Designing a nanobody against a Novosphingobium EthD domain protein

The target is an EthD domain-containing protein from Novosphingobium, and the sequence used may be just one domain of it. Its binding site combines helices and loops with a largely hydrophobic set of strand residues.

Target sequence: MIKSVSLLFRNPSLSPEEFRAYWEDVHAPLVKKLLPGLIHYCGSFPVPGADTSPHGEAIDCDGIVELGWPDMATMNRDMASPAFNTPEREASSARLMDISRTKVRIVEQVDVDLGG

Starting nanobody: QVQLVESGGGLVQAGGSLRLSCAASGRTDSIFVMGWFRQAPGKERDIVAAITLLSDEGYYADSVKGRFTISRDNAKNTVYLQMNSLKPEDTAVYYCNAGDAFGLGTNNPDSWGQGTQVTVSS

All structures and outcomes here are computed, by predicting each complex and scoring its interface, rather than measured. Residues are numbered sequentially along each chain, not by an antibody scheme. Each mutant is made from and compared with the reference, the best design so far.

What does Tyr59→Asn do in CDR2, the binder's second recognition loop? The tyrosine lies against the target's Ala80, Ser81 and Pro82. Predicted binding is improved, and this mutant becomes the reference. Asn59 keeps those neighbours and adds a hydrogen bond to the backbone of target Arg77, so its short amide probably offers a polar contact that the ring could not.

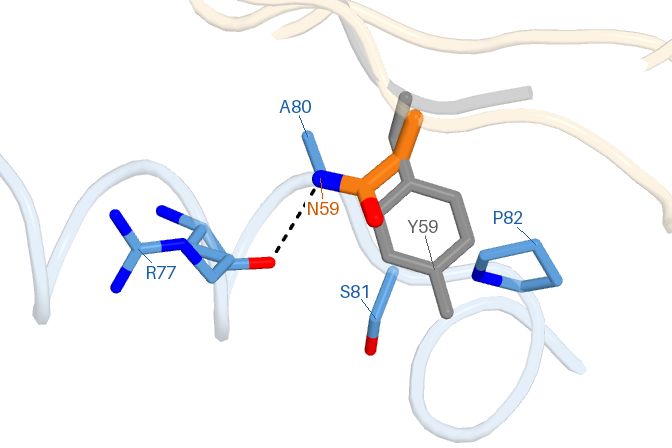
Tyr59→Asn, with the old side chain in gray, the new one in orange, and target Arg77, Ala80, Ser81 and Pro82 in blue. Here and below, any dashes link polar atoms that lie close in one sampled model; the text goes by what most predictions agree on, which may be fewer bonds.

How does Ser55→Pro fare? This CDR2 serine rests against Asn76, on a target helix. The mutant scores far below the reference and is dropped. Pro55 trades that packing for a backbone hydrogen bond to Asn76. Proline restricts the backbone and removes its amide hydrogen, which may suit this loop poorly.

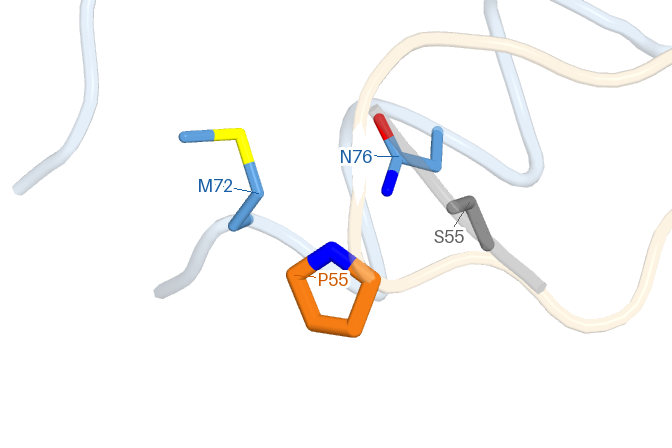
Ser55→Pro beside target Met72 and Asn76.

What follows from Gly105→Arg in CDR3? The glycine only grazes target Glu90. Predicted binding is stronger, and Arg105 joins Asn59 in the reference. The arginine sits near target Arg89, another positive charge, so the contacts do not explain the gain. One possibility is that replacing a flexible glycine steadies the loop.

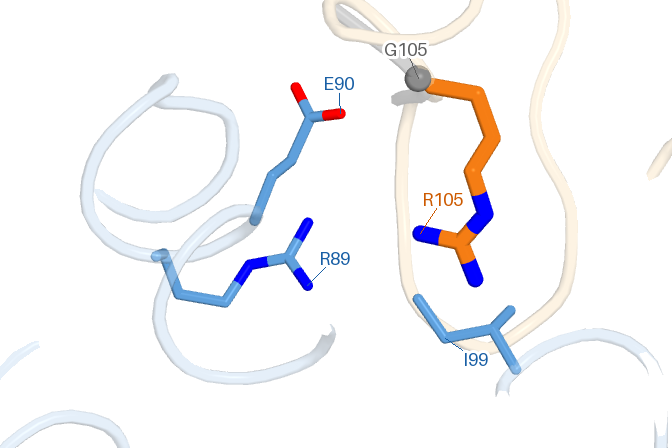
Gly105→Arg with target Arg89, Glu90 and Ile99.

Does Ile51→Thr matter, given that this CDR2 isoleucine hardly reaches target Ala80? The result is a large predicted loss, so Ile51 stays. Threonine is equally peripheral, but binder Asn59 loses its hydrogen bond to target Arg77 and its contact with Pro82, while binder Val33 meets target Ala80. Isoleucine may support the loop from within the nanobody in a way that a smaller, polar residue cannot.

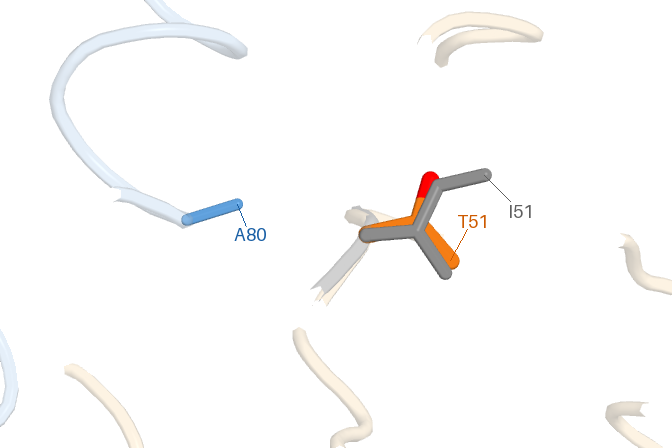
Ile51→Thr near target Ala80.

What happens with Asn107→Ser? In the reference, this CDR3 asparagine leans on target Glu90 and hydrogen-bonds to it through the backbone. Predicted binding is essentially unchanged, and Asn107 is retained. Serine gives up the packing but preserves the backbone bond, which suggests that the main chain matters more here than the side chain.

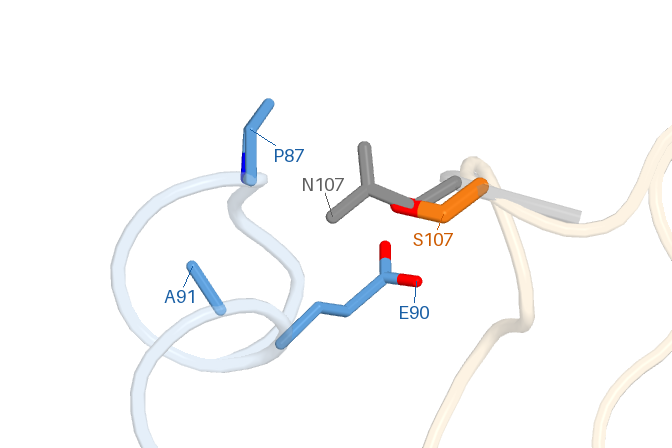
Asn107→Ser with target Pro87, Glu90 and Ala91.

How does the interface respond to Thr52→Phe? This CDR2 threonine both touches and hydrogen-bonds to target Asn76. Predicted binding is much weaker, and the reference stands. Phenylalanine contacts target Asn76 and Met79 but lacks the hydrogen bond. Binder Phe32 also loses Met79, and binder Asn59 loses its links to target Arg77 and Pro82. The ring probably removes a useful polar contact while displacing its neighbours.

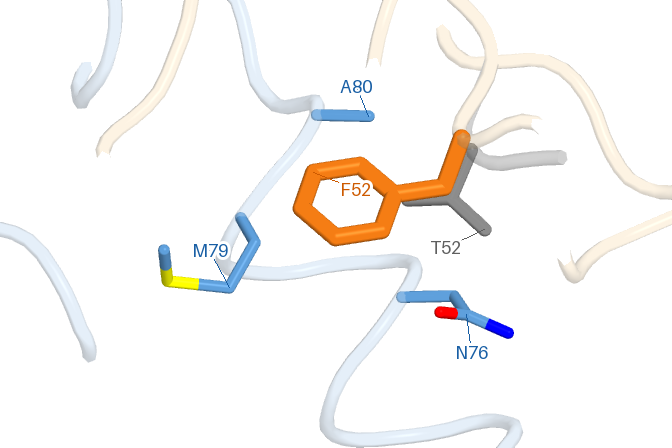
Thr52→Phe with target Asn76, Met79 and Ala80.

What about the same ring nearby, in Leu54→Phe? The CDR2 leucine sits against target Met72. This mutant scores about level with the reference and is not kept. Phe54 still meets Met72 and adds a backbone hydrogen bond to target Asn76. Binder Phe32 and Val33 gain contacts with target Ile106 and Ala80, respectively, while binder Asn59 loses Arg77 and Pro82. These changes may offset one another.

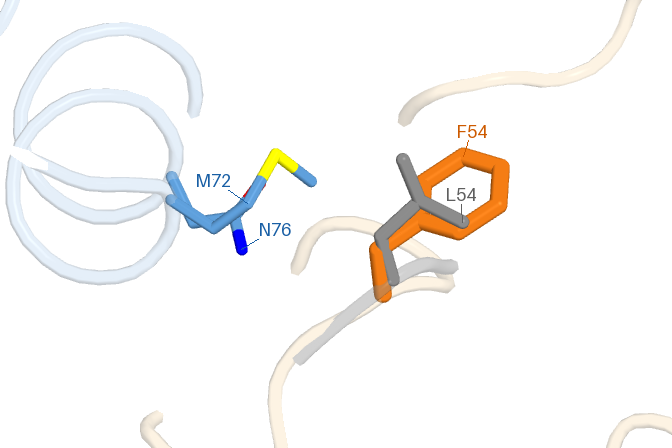
Leu54→Phe beside target Met72 and Asn76.

What is the effect of Arg105→Phe? The CDR3 arginine lies close to the like charge of target Arg89. Predicted binding is about the same, so Arg105 remains. Phenylalanine removes the charge pairing and only brushes target Glu90. Since such different side chains perform alike, the earlier gain may owe more to replacing glycine than to anything particular about arginine.

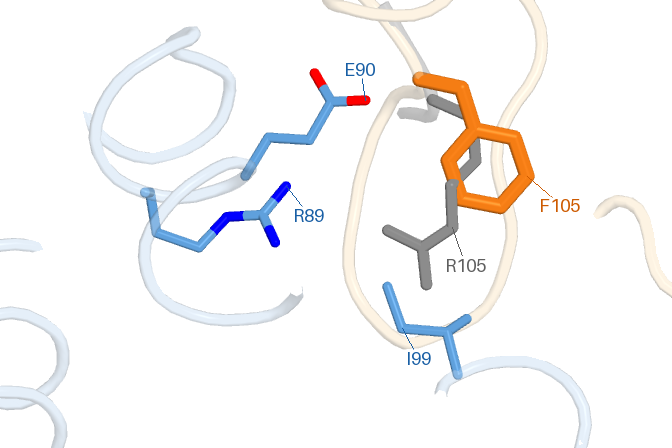
Arg105→Phe with target Arg89, Glu90 and Ile99.

What does Ala101→Phe change? This CDR3 alanine contacts only Val104, on a target strand. The mutation is predicted to improve binding and enters the reference alongside Asn59 and Arg105. The ring reaches the target's strand residues Ser4, Trp69, Val104 and Ile106, plus helical Met79, which binder Thr52 now touches too. Phenylalanine likely fills a mostly hydrophobic space that a methyl group leaves open.

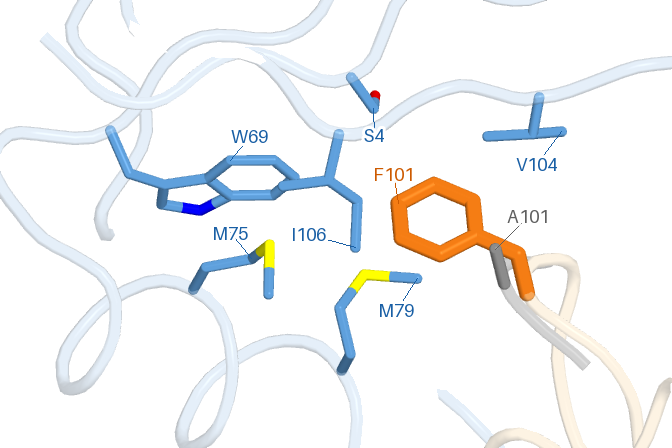
Ala101→Phe among target Ser4, Trp69, Met75, Met79, Val104 and Ile106.

Does Leu53→Ile make a difference? This CDR2 leucine has no consistent contact with the target. Predicted binding is effectively unchanged, and Leu53 stays. Isoleucine finds no lasting partner either, so the exchange of similar side chains probably leaves the interface undisturbed.

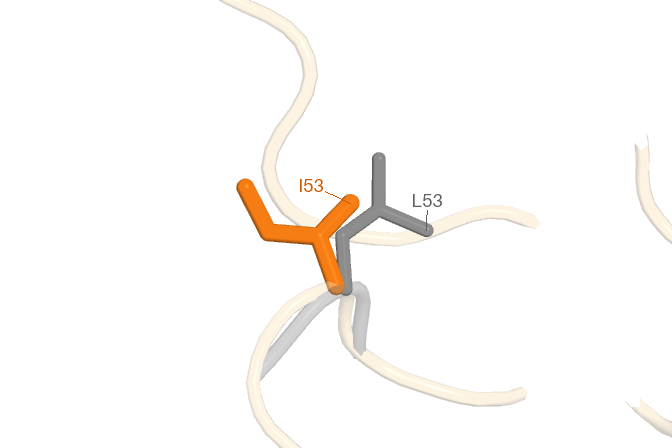
Leu53→Ile, with no target residue near enough to draw.

What comes of adding a negative charge with Asn108→Asp? The CDR3 asparagine makes only glancing contact with target Glu90. There is no clear predicted gain or loss, and the mutation is set aside. Aspartate is just as marginal to Glu90, perhaps too loosely engaged for repulsion to matter.

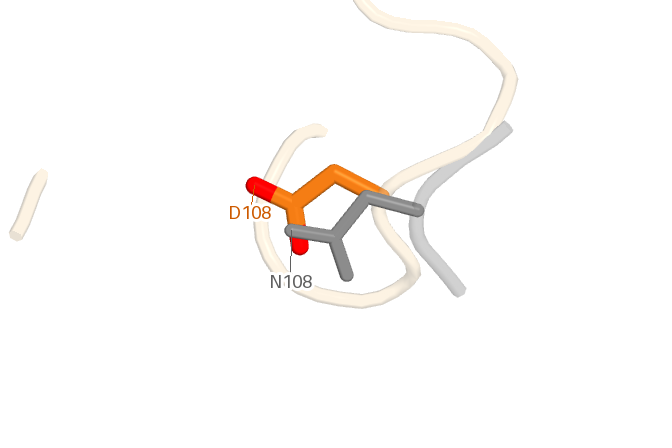
Asn108→Asp, with no target residue within drawing range.

How does Thr106→Arg compare with the reference? This CDR3 threonine hydrogen-bonds to target Glu90 through both its side chain and its backbone. The two designs score about alike, and Thr106 is kept. Arginine holds only the backbone bond to Glu90, but also bonds to the backbone of target Asn85 and lies along Thr86 and Pro87. Elsewhere, binder Val33 gains target Ala80, and binder Asn59 loses Arg77 and Pro82. The new contacts plausibly compensate for those lost.

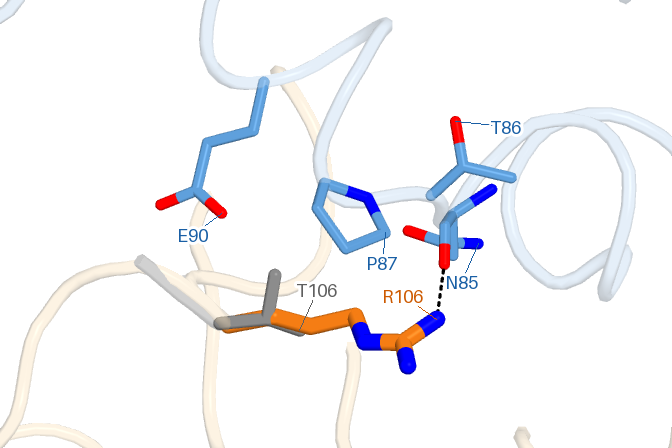
Thr106→Arg with target Asn85, Thr86, Pro87 and Glu90.

Where does Asn59→His lead? The CDR2 asparagine bonds to the backbone of target Arg77 and touches Ala80, Ser81 and Pro82. Predicted binding is reduced, so Asn59 remains. Histidine rests against Arg77 and Ala80, without the hydrogen bond or the other contacts, while binder Thr52 picks up Ala80. Asparagine seems to fit better than either ring tried here. Its hydrogen bond is unlikely to be the whole reason, since other mutants lose it with no net predicted cost.

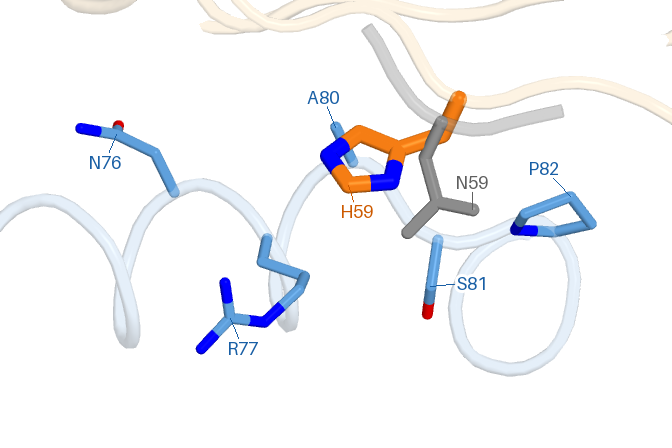
Asn59→His with target Asn76, Arg77, Ala80, Ser81 and Pro82.

What happens when Phe101→Ile exchanges one hydrophobic CDR3 side chain for another? The phenylalanine spans target Ser4, Trp69, Met79, Val104 and Ile106. The mutant scores below the reference and is discarded. Isoleucine reaches only Val104 and Ile106, and binder Phe102 loses contact with target Leu8. Together with the alanine result, this suggests that the space calls for size and reach as well as hydrophobicity.

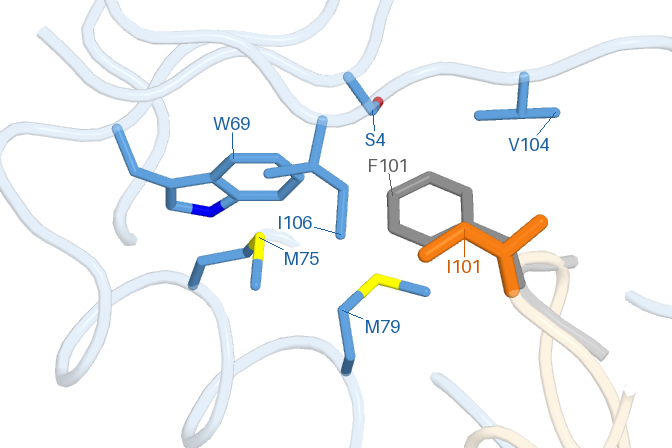
Phe101→Ile among target Ser4, Trp69, Met75, Met79, Val104 and Ile106.

And what does Thr106→Lys do? It replaces the CDR3 threonine whose side chain and backbone both bond to target Glu90. The mutation is predicted to impair binding severely and is not carried forward. Lysine retains the backbone bond and touches target Pro87, but has neither threonine's side-chain bond nor arginine's bond to target Asn85. The position appears to need a well-placed hydrogen bond from its side chain, and positive charge alone seems a poor substitute.

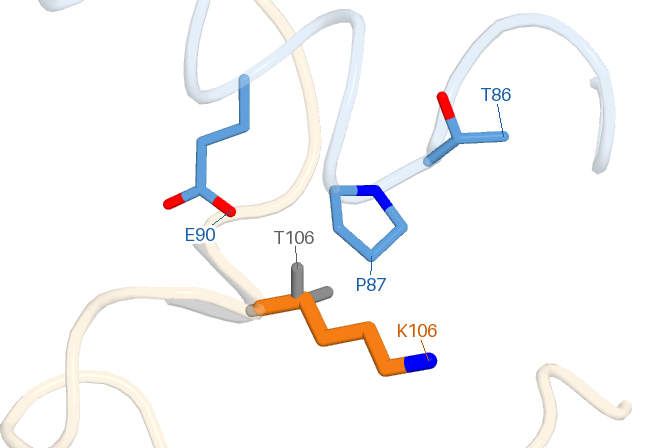
Thr106→Lys with target Thr86, Pro87 and Glu90.

How does Leu104→His turn out? This CDR3 leucine nestles against target Asn85 and hydrogen-bonds to it through the backbone. Predicted binding is greatly reduced, and Leu104 stays. Histidine loses both interactions and contacts target Ile99 instead. The loss of even the backbone bond suggests that the more polar ring shifts the loop or the way the binder sits.

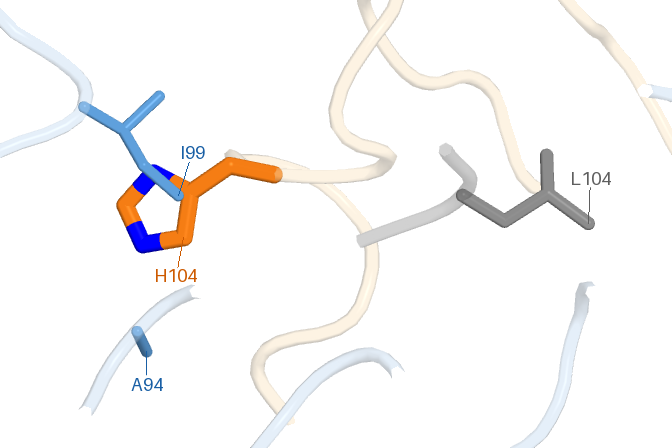
Leu104→His with target Ala94 and Ile99, the previous binder superimposed on the new pose.

The best design overall is Tyr59→Asn + Gly105→Arg + Ala101→Phe. It scores far above the starting nanobody, and its interface is predicted with confidence.

Final nanobody: QVQLVESGGGLVQAGGSLRLSCAASGRTDSIFVMGWFRQAPGKERDIVAAITLLSDEGNYADSVKGRFTISRDNAKNTVYLQMNSLKPEDTAVYYCNAGDFFGLRTNNPDSWGQGTQVTVSS

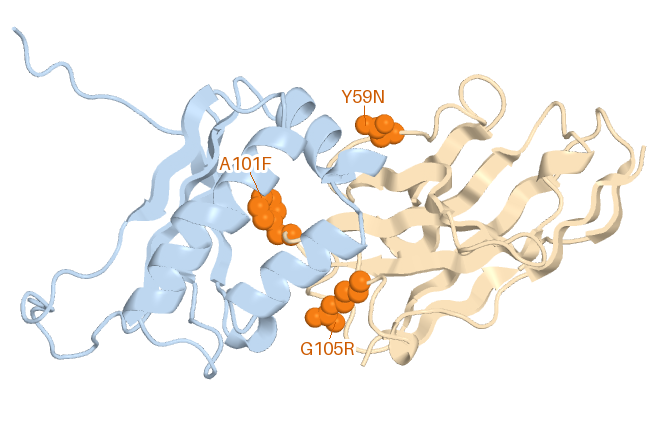
The final complex, with the target in pale blue, the binder in pale orange and the side chains that differ from the start as orange spheres.

Against this target, the predictions favor a binder that fills the hydrophobic part of the site from CDR3. A large aromatic at binder position 101 reaches target Trp69 and Met79, where alanine and isoleucine fall short. Beside it, binder Phe102, which is never varied, contacts target Leu8, Met97, Thr102 and Val104. Further along the loop, the models favor leucine at 104 against target Asn85, a residue other than glycine at 105 (arginine or phenylalanine), and a side chain at 106 that finds a hydrogen-bond partner (threonine or arginine). The backbones of binder residues 106 and 107 hold target Glu90.

In CDR2, the predictions favor small polar side chains, with Thr52 and Ser55 facing target Asn76 and Asn59 reaching the backbone of target Arg77. Binder positions 53, 54, 107 and 108 tolerate the substitutions tried. The changes to avoid, going by the predicted losses, are bulky rings at binder positions 52 and 59, proline at 55, a smaller side chain at 101, histidine at 104, lysine at 106, and threonine in place of Ile51, even though that residue scarcely meets the target.